# Reviewing swaps in a minibinder against a Bacillales anti-sigma factor antagonist

Target, an anti-sigma factor antagonist from Bacillales: MEISSTTPTRIKVVLEGDLYVEEAAELRERLLRQLDKGIHTMDIEIGGLNYIDSSGLGVLIALHKRCTQKGGALTIKGVRGKIKELFELTRLNKVFDME

Starting design, a 68-residue minibinder: SPGEEERIRREAREFVEKLLGFLPPDEKALLRFLEFLKEANKDSGKFPPEEVEKFLNASKEVVREILN

Predicted complex (target, then binder):
Amino acid sequence: MEISSTTPTRIKVVLEGDLYVEEAAELRERLLRQLDKGIHTMDIEIGGLNYIDSSGLGVLIALHKRCTQKGGALTIKGVRGKIKELFELTRLNKVFDME
Amino acid sequence: SPGEEERIRREAREFVEKLLGFLPPDEKALLRFLEFLKEANKDSGKFPPEEVEKFLNASKEVVREILN
Repeated sequence: MEISSTTPTRIKVVLEGDLYVEEAAELRERLLRQLDKGIHTMDIEIGGLNYIDSSGLGVLIALHKRCTQKGGALTIKGVRGKIKELFELTRLNKVFDME
Repeated sequence: SPGEEERIRREAREFVEKLLGFLPPDEKALLRFLEFLKEANKDSGKFPPEEVEKFLNASKEVVREILN
């Protein structure tokens, strides 16, 4: 997982590989710390993910709500392949802001 | 209506069968995923909560039938 600032209040997060329970917990902790630093807008690049489960998706939903509460947004980017099909099947493409 | 319930059960079976193409055939993990979807879709405000509940409860029953 790589995190980089694009503006003083916006970060880019690159996720790769598989996102299971342990990786989801790390993601949550690190991104909550970014919110504490004044970040309120997050671009989550998931094109490198092979797998994500309900733990990882739950973390992203929670962070989306927190960004929105702070007047920002969480946007999921790079959605393609099997993960795109899963999001469309489950209608998560209507729950998240996606590009 | 009885016709609508039958359609919902049929659609839930098709949905679960497609879902098994993306997720492992682990009953507990699938039930957690369906519960997550129920909460996420209800919280979005974009879908009638009664319809989300009915469809995803039917999907949980299908999971139990297929993997039991």

The site is mostly helical. Target residues L57, I61, L86, L89, L92 and V95 form a nonpolar surface around T90, with charged residues such as K65, K82, E85, R91 and K94 nearby. The binder's first helix lies along the target's K82 to T90 stretch, its second reaches from target S54 to V95, and the loop that follows meets target R91 and K94.

All structures and outcomes here are computed rather than measured, with changes in binding inferred from how a structure prediction model rates each variant's interface.

## F22N and P24M

Binder F22, in the first helix, rests against target K82, E85, L86 and L89, while P24 in the next loop only grazes target Y51. Swapping them for asparagine and methionine is predicted to diminish binding sharply. The variant has no reliable placement on the target. Losing the ring's broad contact is a plausible cause, as is loosening the loop by removing proline, and the two cannot be separated.

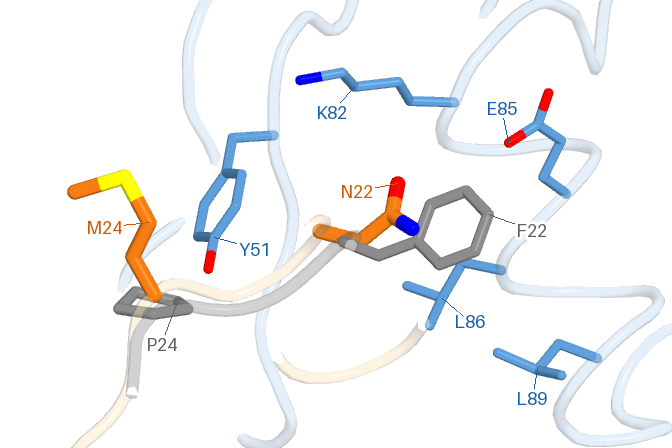
F22N and P24M near target Y51, K82, E85, L86 and L89, with old side chains gray, new ones orange and target residues blue. Dashes in these pictures mark polar contacts in a single prediction; the text counts only contacts that most of the models share.

## K18G and S44Q

This variant removes the side chain of binder K18, which lies against target L89, and lengthens binder S44, which touches target V95 from the second helix. It ranks far lower than the starting design, and its bound position is uncertain. Glycine offers little packing surface and tends to destabilize helices, so it is a reasonable suspect, though neither swap is tested alone.

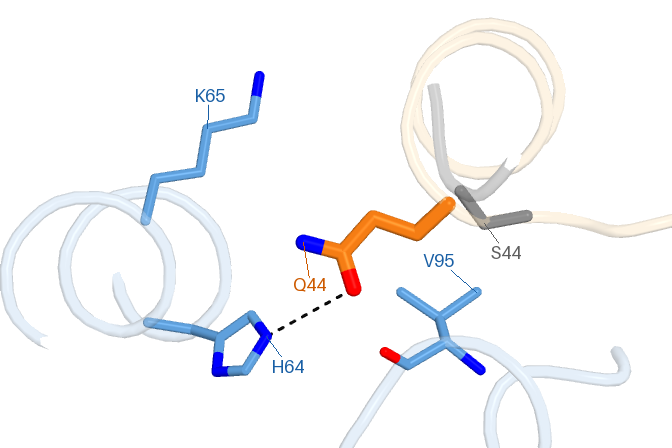
S44Q with target H64, K65 and V95.

## F33S

In the binder's second helix, F33 contacts target S54, L57 and T90. Serine in its place is expected to reduce affinity greatly. No dependable complex emerges, which suggests that a small polar side chain cannot supply the nonpolar cover needed around target L57.

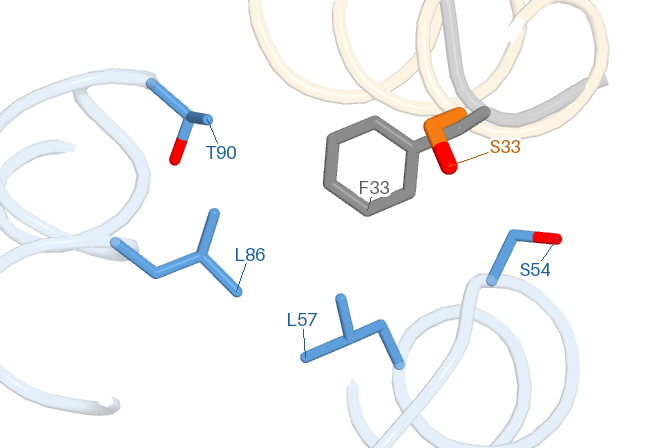
F33S laid onto the earlier design's pose, with target S54, L57, L86 and T90.

## L19R and L37F

Two binder leucines change together: L19, which meets target L89 from the first helix, and L37, which meets target T90 and L92 from the second. The variant ranks far lower, with no convincing way to dock. Arginine may bring a charge into nonpolar surroundings, and phenylalanine may crowd a space fitted to leucine. Either could be enough.

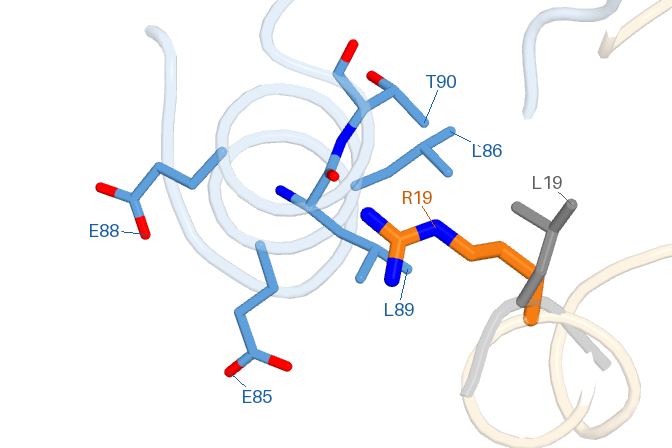
L19R overlaid on the earlier design's pose, beside target E85, L86, E88, L89 and T90.

## F15H

Binder F15 sits against target L89 and T90 from the first helix, and histidine gives it a smaller, more polar ring. Predicted binding falls steeply, and the binder can no longer be placed with confidence. Because this swap stands alone, it implies that a ring is not sufficient here. The size or nonpolar character of phenylalanine probably matters.

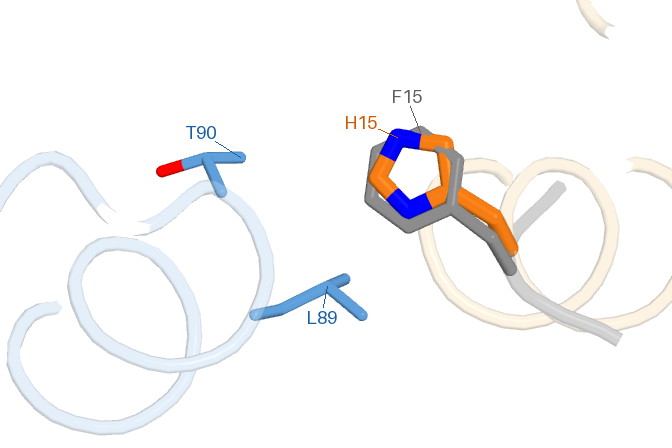
F15H next to target L89 and T90.

## S44P

Proline replaces binder S44, the neighbor of target V95 near the end of the second helix. This variant ranks lower. P44 makes no consistent contact with the target, and the following loop lets go of target K94: binder K46 loses its hydrogen bond to that residue's backbone, and binder F47 stops packing against it. Proline likely distorts the helix end and shifts the loop.

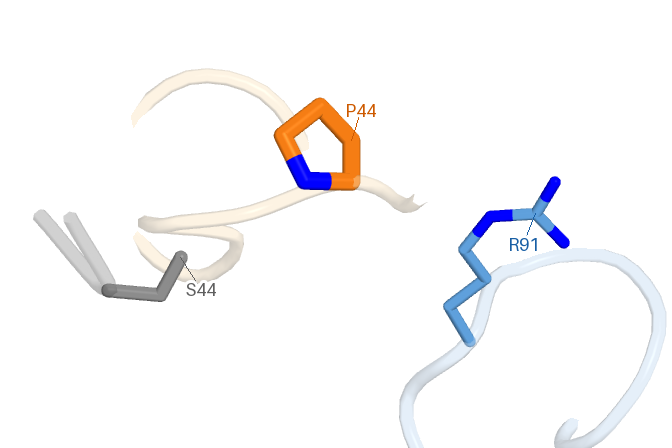
S44P near target R91, with the old binder laid onto the new pose.

## L19D and K46W

Aspartate takes the place of binder L19 beside target L89, and tryptophan replaces binder K46, the loop residue hydrogen-bonded to the backbone of target K94. Together they are expected to reduce affinity severely. The modelled complex is too uncertain for its contacts to be read. Burying a negative charge against a leucine would be costly, although the bulky tryptophan could also disturb the loop.

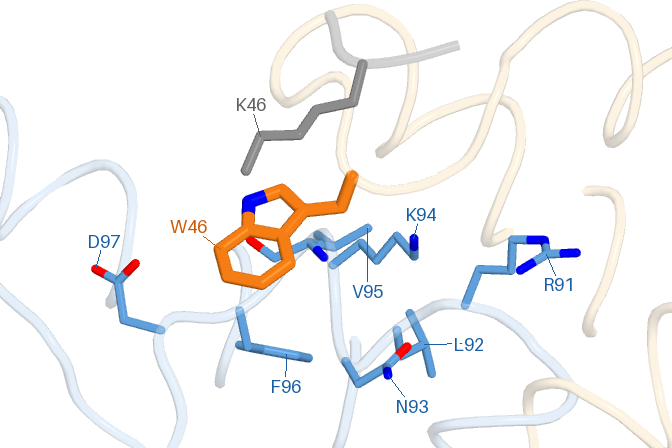
K46W placed on the earlier design's pose, alongside target residues R91 through D97.

## F22H and S44T

Binder F22, spanning target K82, E85, L86 and L89, becomes histidine, while binder S44 next to target V95 becomes threonine. The ranking is about the same. H22 keeps target K82, E85 and L86, gives up L89 and adds a hydrogen bond to the K82 backbone. T44 still touches target V95, but binder K46 loses its bond to target K94. The partly charged surroundings of position 22 may accommodate a polar ring. Neither swap is kept.

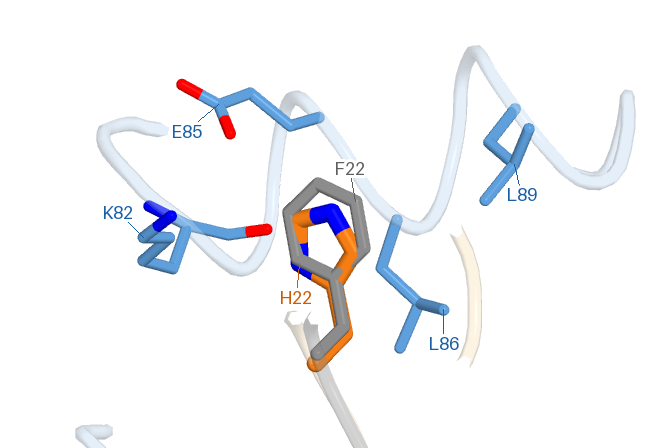
F22H among target K82, E85, L86 and L89.

## D43E

Binder D43, in the second helix, forms a salt bridge with target K65. Extending it to glutamate leaves predicted binding essentially unchanged. E43 preserves the bridge and also packs against that lysine, while the hydrogen bond from binder K46 to target K94 disappears. Either acid seems able to reach the flexible lysine, and the swap is not carried forward.

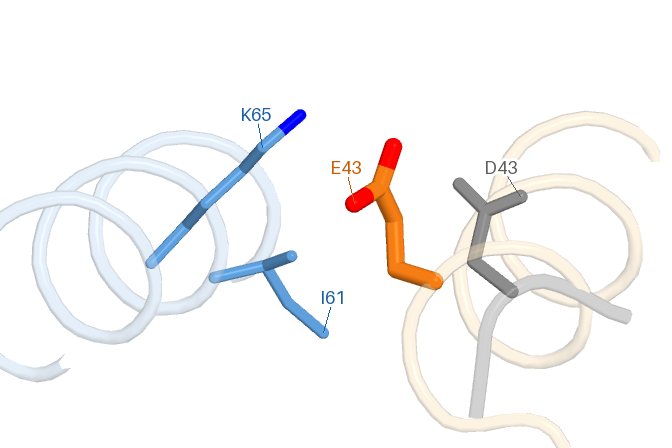
D43E with target I61 and K65.

## G21H

Histidine adds a side chain at binder G21, a first-helix position that only brushes target K82. The variant ranks about level with the starting design, which remains the best design so far. H21 is just as marginal a contact, although binder L23 now meets target Y51. The position probably lies too far toward the edge for the added ring to matter.

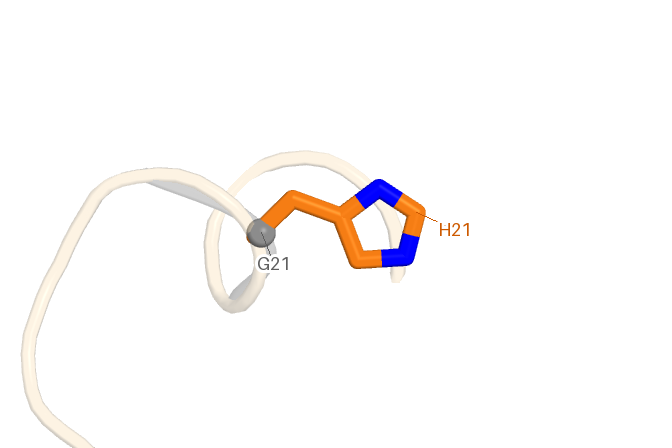
G21H, with no target residue close enough to be drawn.

## N41K and S44Q

Both swaps fall in the binder's second helix, where N41 has only glancing contact with target T90, R91 and V95, and S44 touches target V95. The pair is predicted to boost binding and becomes the best design so far. K41 donates a hydrogen bond to the backbone of target T90, and Q44 maintains the contact with target V95. Lysine's longer reach may explain the gain, but neither swap is isolated. Glutamine's presence here also makes K18G the likelier cause of the earlier loss with S44Q.

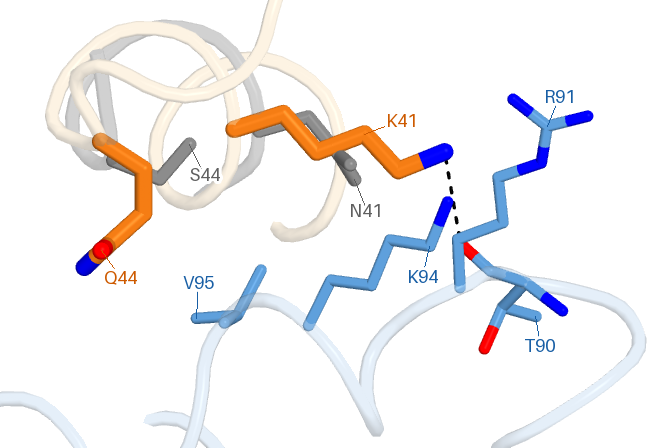
N41K and S44Q facing target T90, R91, K94 and V95.

## K41L

Leucine now replaces binder K41, removing the amine available to bond with the target T90 backbone. The variant ranks higher, and L41 is carried forward with Q44. The leucine packs against target R91 and V95. Elsewhere, binder L23 gains target D53 and L57, binder P24 gains target D53, and binder F36 loses target S54, L57 and L92. Nonpolar contact with valine and the arginine's carbon chain may be worth more than the hydrogen bond, though the wider rearrangement could contribute.

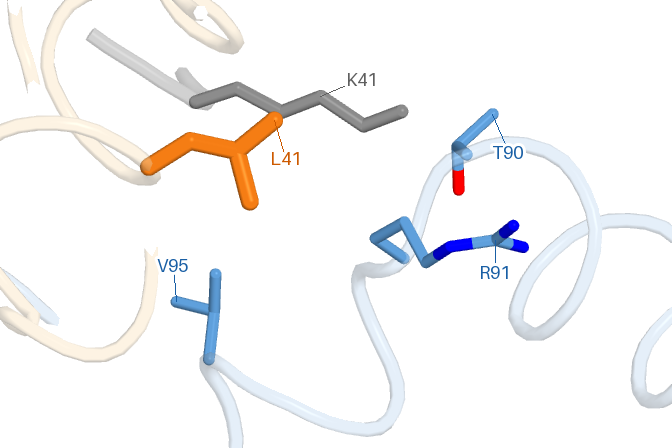
K41L beside target T90, R91 and V95.

## L19F

This swap keeps binder L19, the partner of target L89, nonpolar but enlarges it. Expected affinity drops far below that of the best design so far. F19 contacts target L86 and T90 instead of L89, and binder L23 comes away from target L57. The ring probably fits poorly in a space suited to leucine. Alongside the paired variants carrying arginine or aspartate here, this suggests that both shape and nonpolar character count.

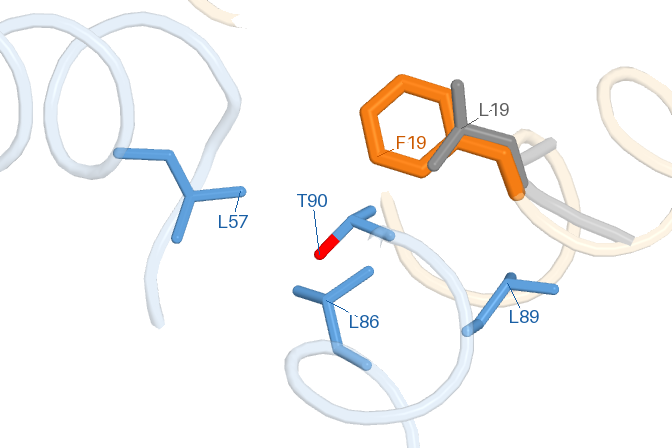
L19F with target L57, L86, L89 and T90.

## F36M

In the best design so far, second-helix residue F36 lies over target G58 and I61. Methionine here is expected to enhance affinity, and the swap is kept. M36 touches the same target residues, so the contacts alone do not explain the gain. A slimmer side chain may settle against the target helix more easily than a rigid ring.

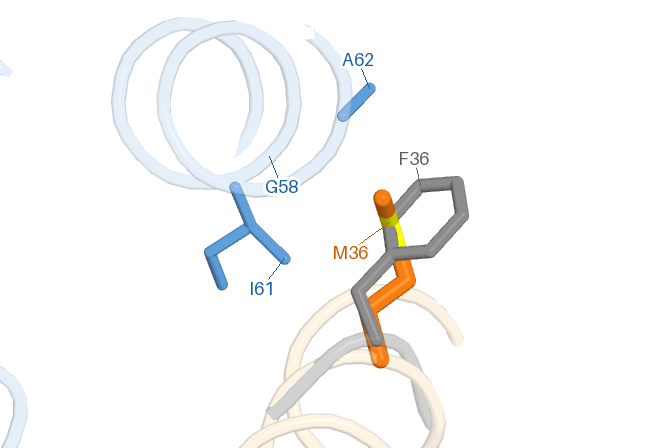
F36M against target G58, I61 and A62.

## F33V

Binder F33 now reaches target S54, L57, I61, T90 and L92. Shrinking it to valine makes little difference to the ranking, and phenylalanine stays. V33 retains only target L57, while binder L23 loses that same leucine and binder A40 loses target V95. The contrast with serine suggests that nonpolar character matters more than breadth of contact, although the two swaps are made in different backgrounds.

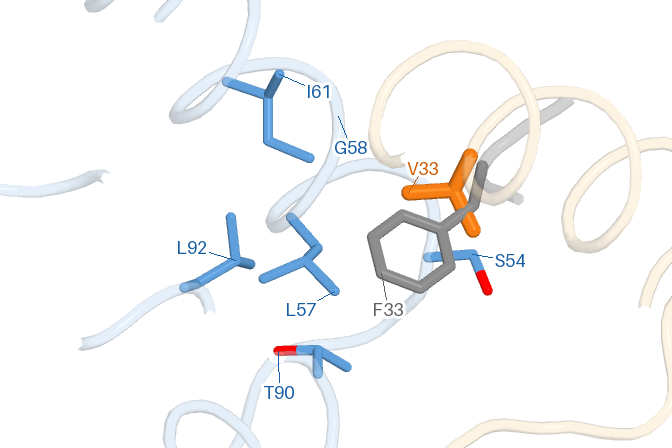
F33V amid target S54, L57, G58, I61, T90 and L92.

## M36D

Aspartate puts a short, charged side chain at binder M36, which contacts target G58 and I61. Predicted affinity holds roughly steady, and methionine is retained. D36 touches only target I61. This tolerance suggests that the position is partly exposed to water, and that the earlier gain owes more to removing the ring than to anything specific to methionine.

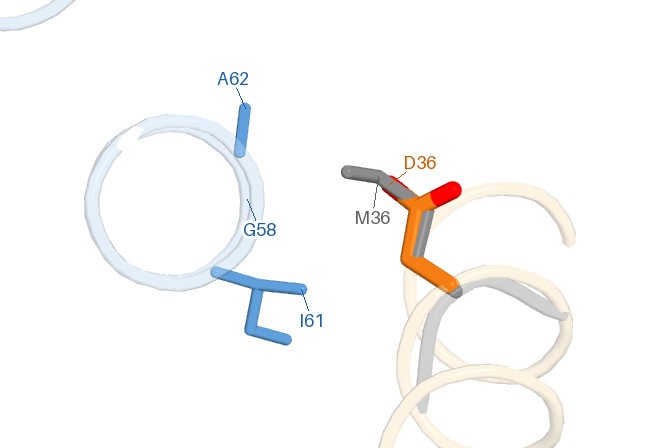
M36D near target G58, I61 and A62.

## F33H and F47L

Histidine replaces binder F33, with its contacts to target S54, L57, I61, T90 and L92, and leucine replaces binder F47, which leans on target R91 and K94 from the loop. The combination is predicted to diminish binding substantially. H33 keeps only target L57 and L47 has no stable target contact, though binder Q44 gains a hydrogen bond to the target K94 backbone. A penalty for polarity at position 33 would fit the serine and valine results, but the lost loop packing may matter as much.

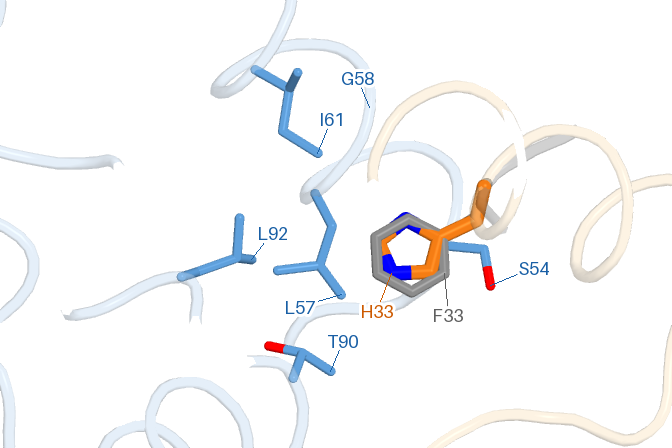
F33H with target S54, L57, G58, I61, T90 and L92.

## The final design and what the target wants

The best design overall carries F36M, N41L and S44Q relative to the starting design, and it ranks far higher, with a confidently predicted interface.

Final sequence: SPGEEERIRREAREFVEKLLGFLPPDEKALLRFLEMLKEALKDQGKFPPEEVEKFLNASKEVVREILN

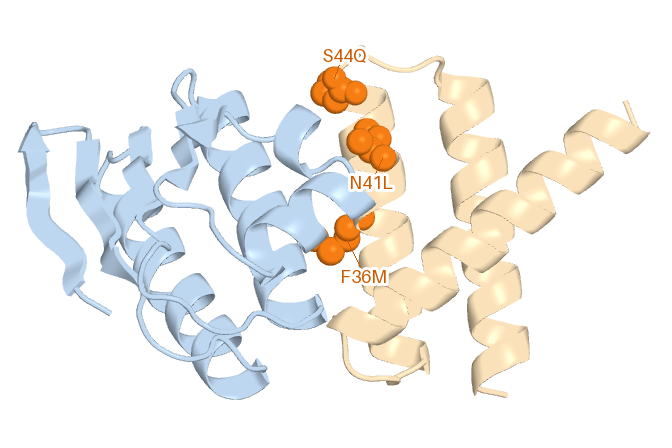
The whole final complex, with the target pale blue, the binder pale orange and side chains that differ from the start as orange spheres.

The predictions favor a closely fitted nonpolar face over target L57, L86, L89, T90 and L92. On the binder's first helix, F15, K18, L19 and F22 converge on target L89. Phenylalanine is favored at 15 and leucine at 19, while position 22 appears to accept a polar ring. On the second helix, position 33 seems to need a nonpolar side chain, with either phenylalanine or valine serving. Binder L37 covers target T90 and L92, but it is never varied alone.

The isolated gains in predicted binding come from leucine at binder position 41, against target R91 and V95, and from methionine in place of the ring at 36, where aspartate does about as well. In the binder's loop, K46 and F47 hold onto target K94, with F47 also covering target R91. Neither binder Q44 nor the starting D43 salt bridge is among the final design's steady contacts, so their value is uncertain.

The predictions argue against histidine at binder position 15, a larger ring at 19, serine at 33 and proline at 44. Charge at 19, glycine at 18, asparagine at 22, histidine at 33 and loss of the ring at 47 also look risky, though that evidence comes only from paired swaps.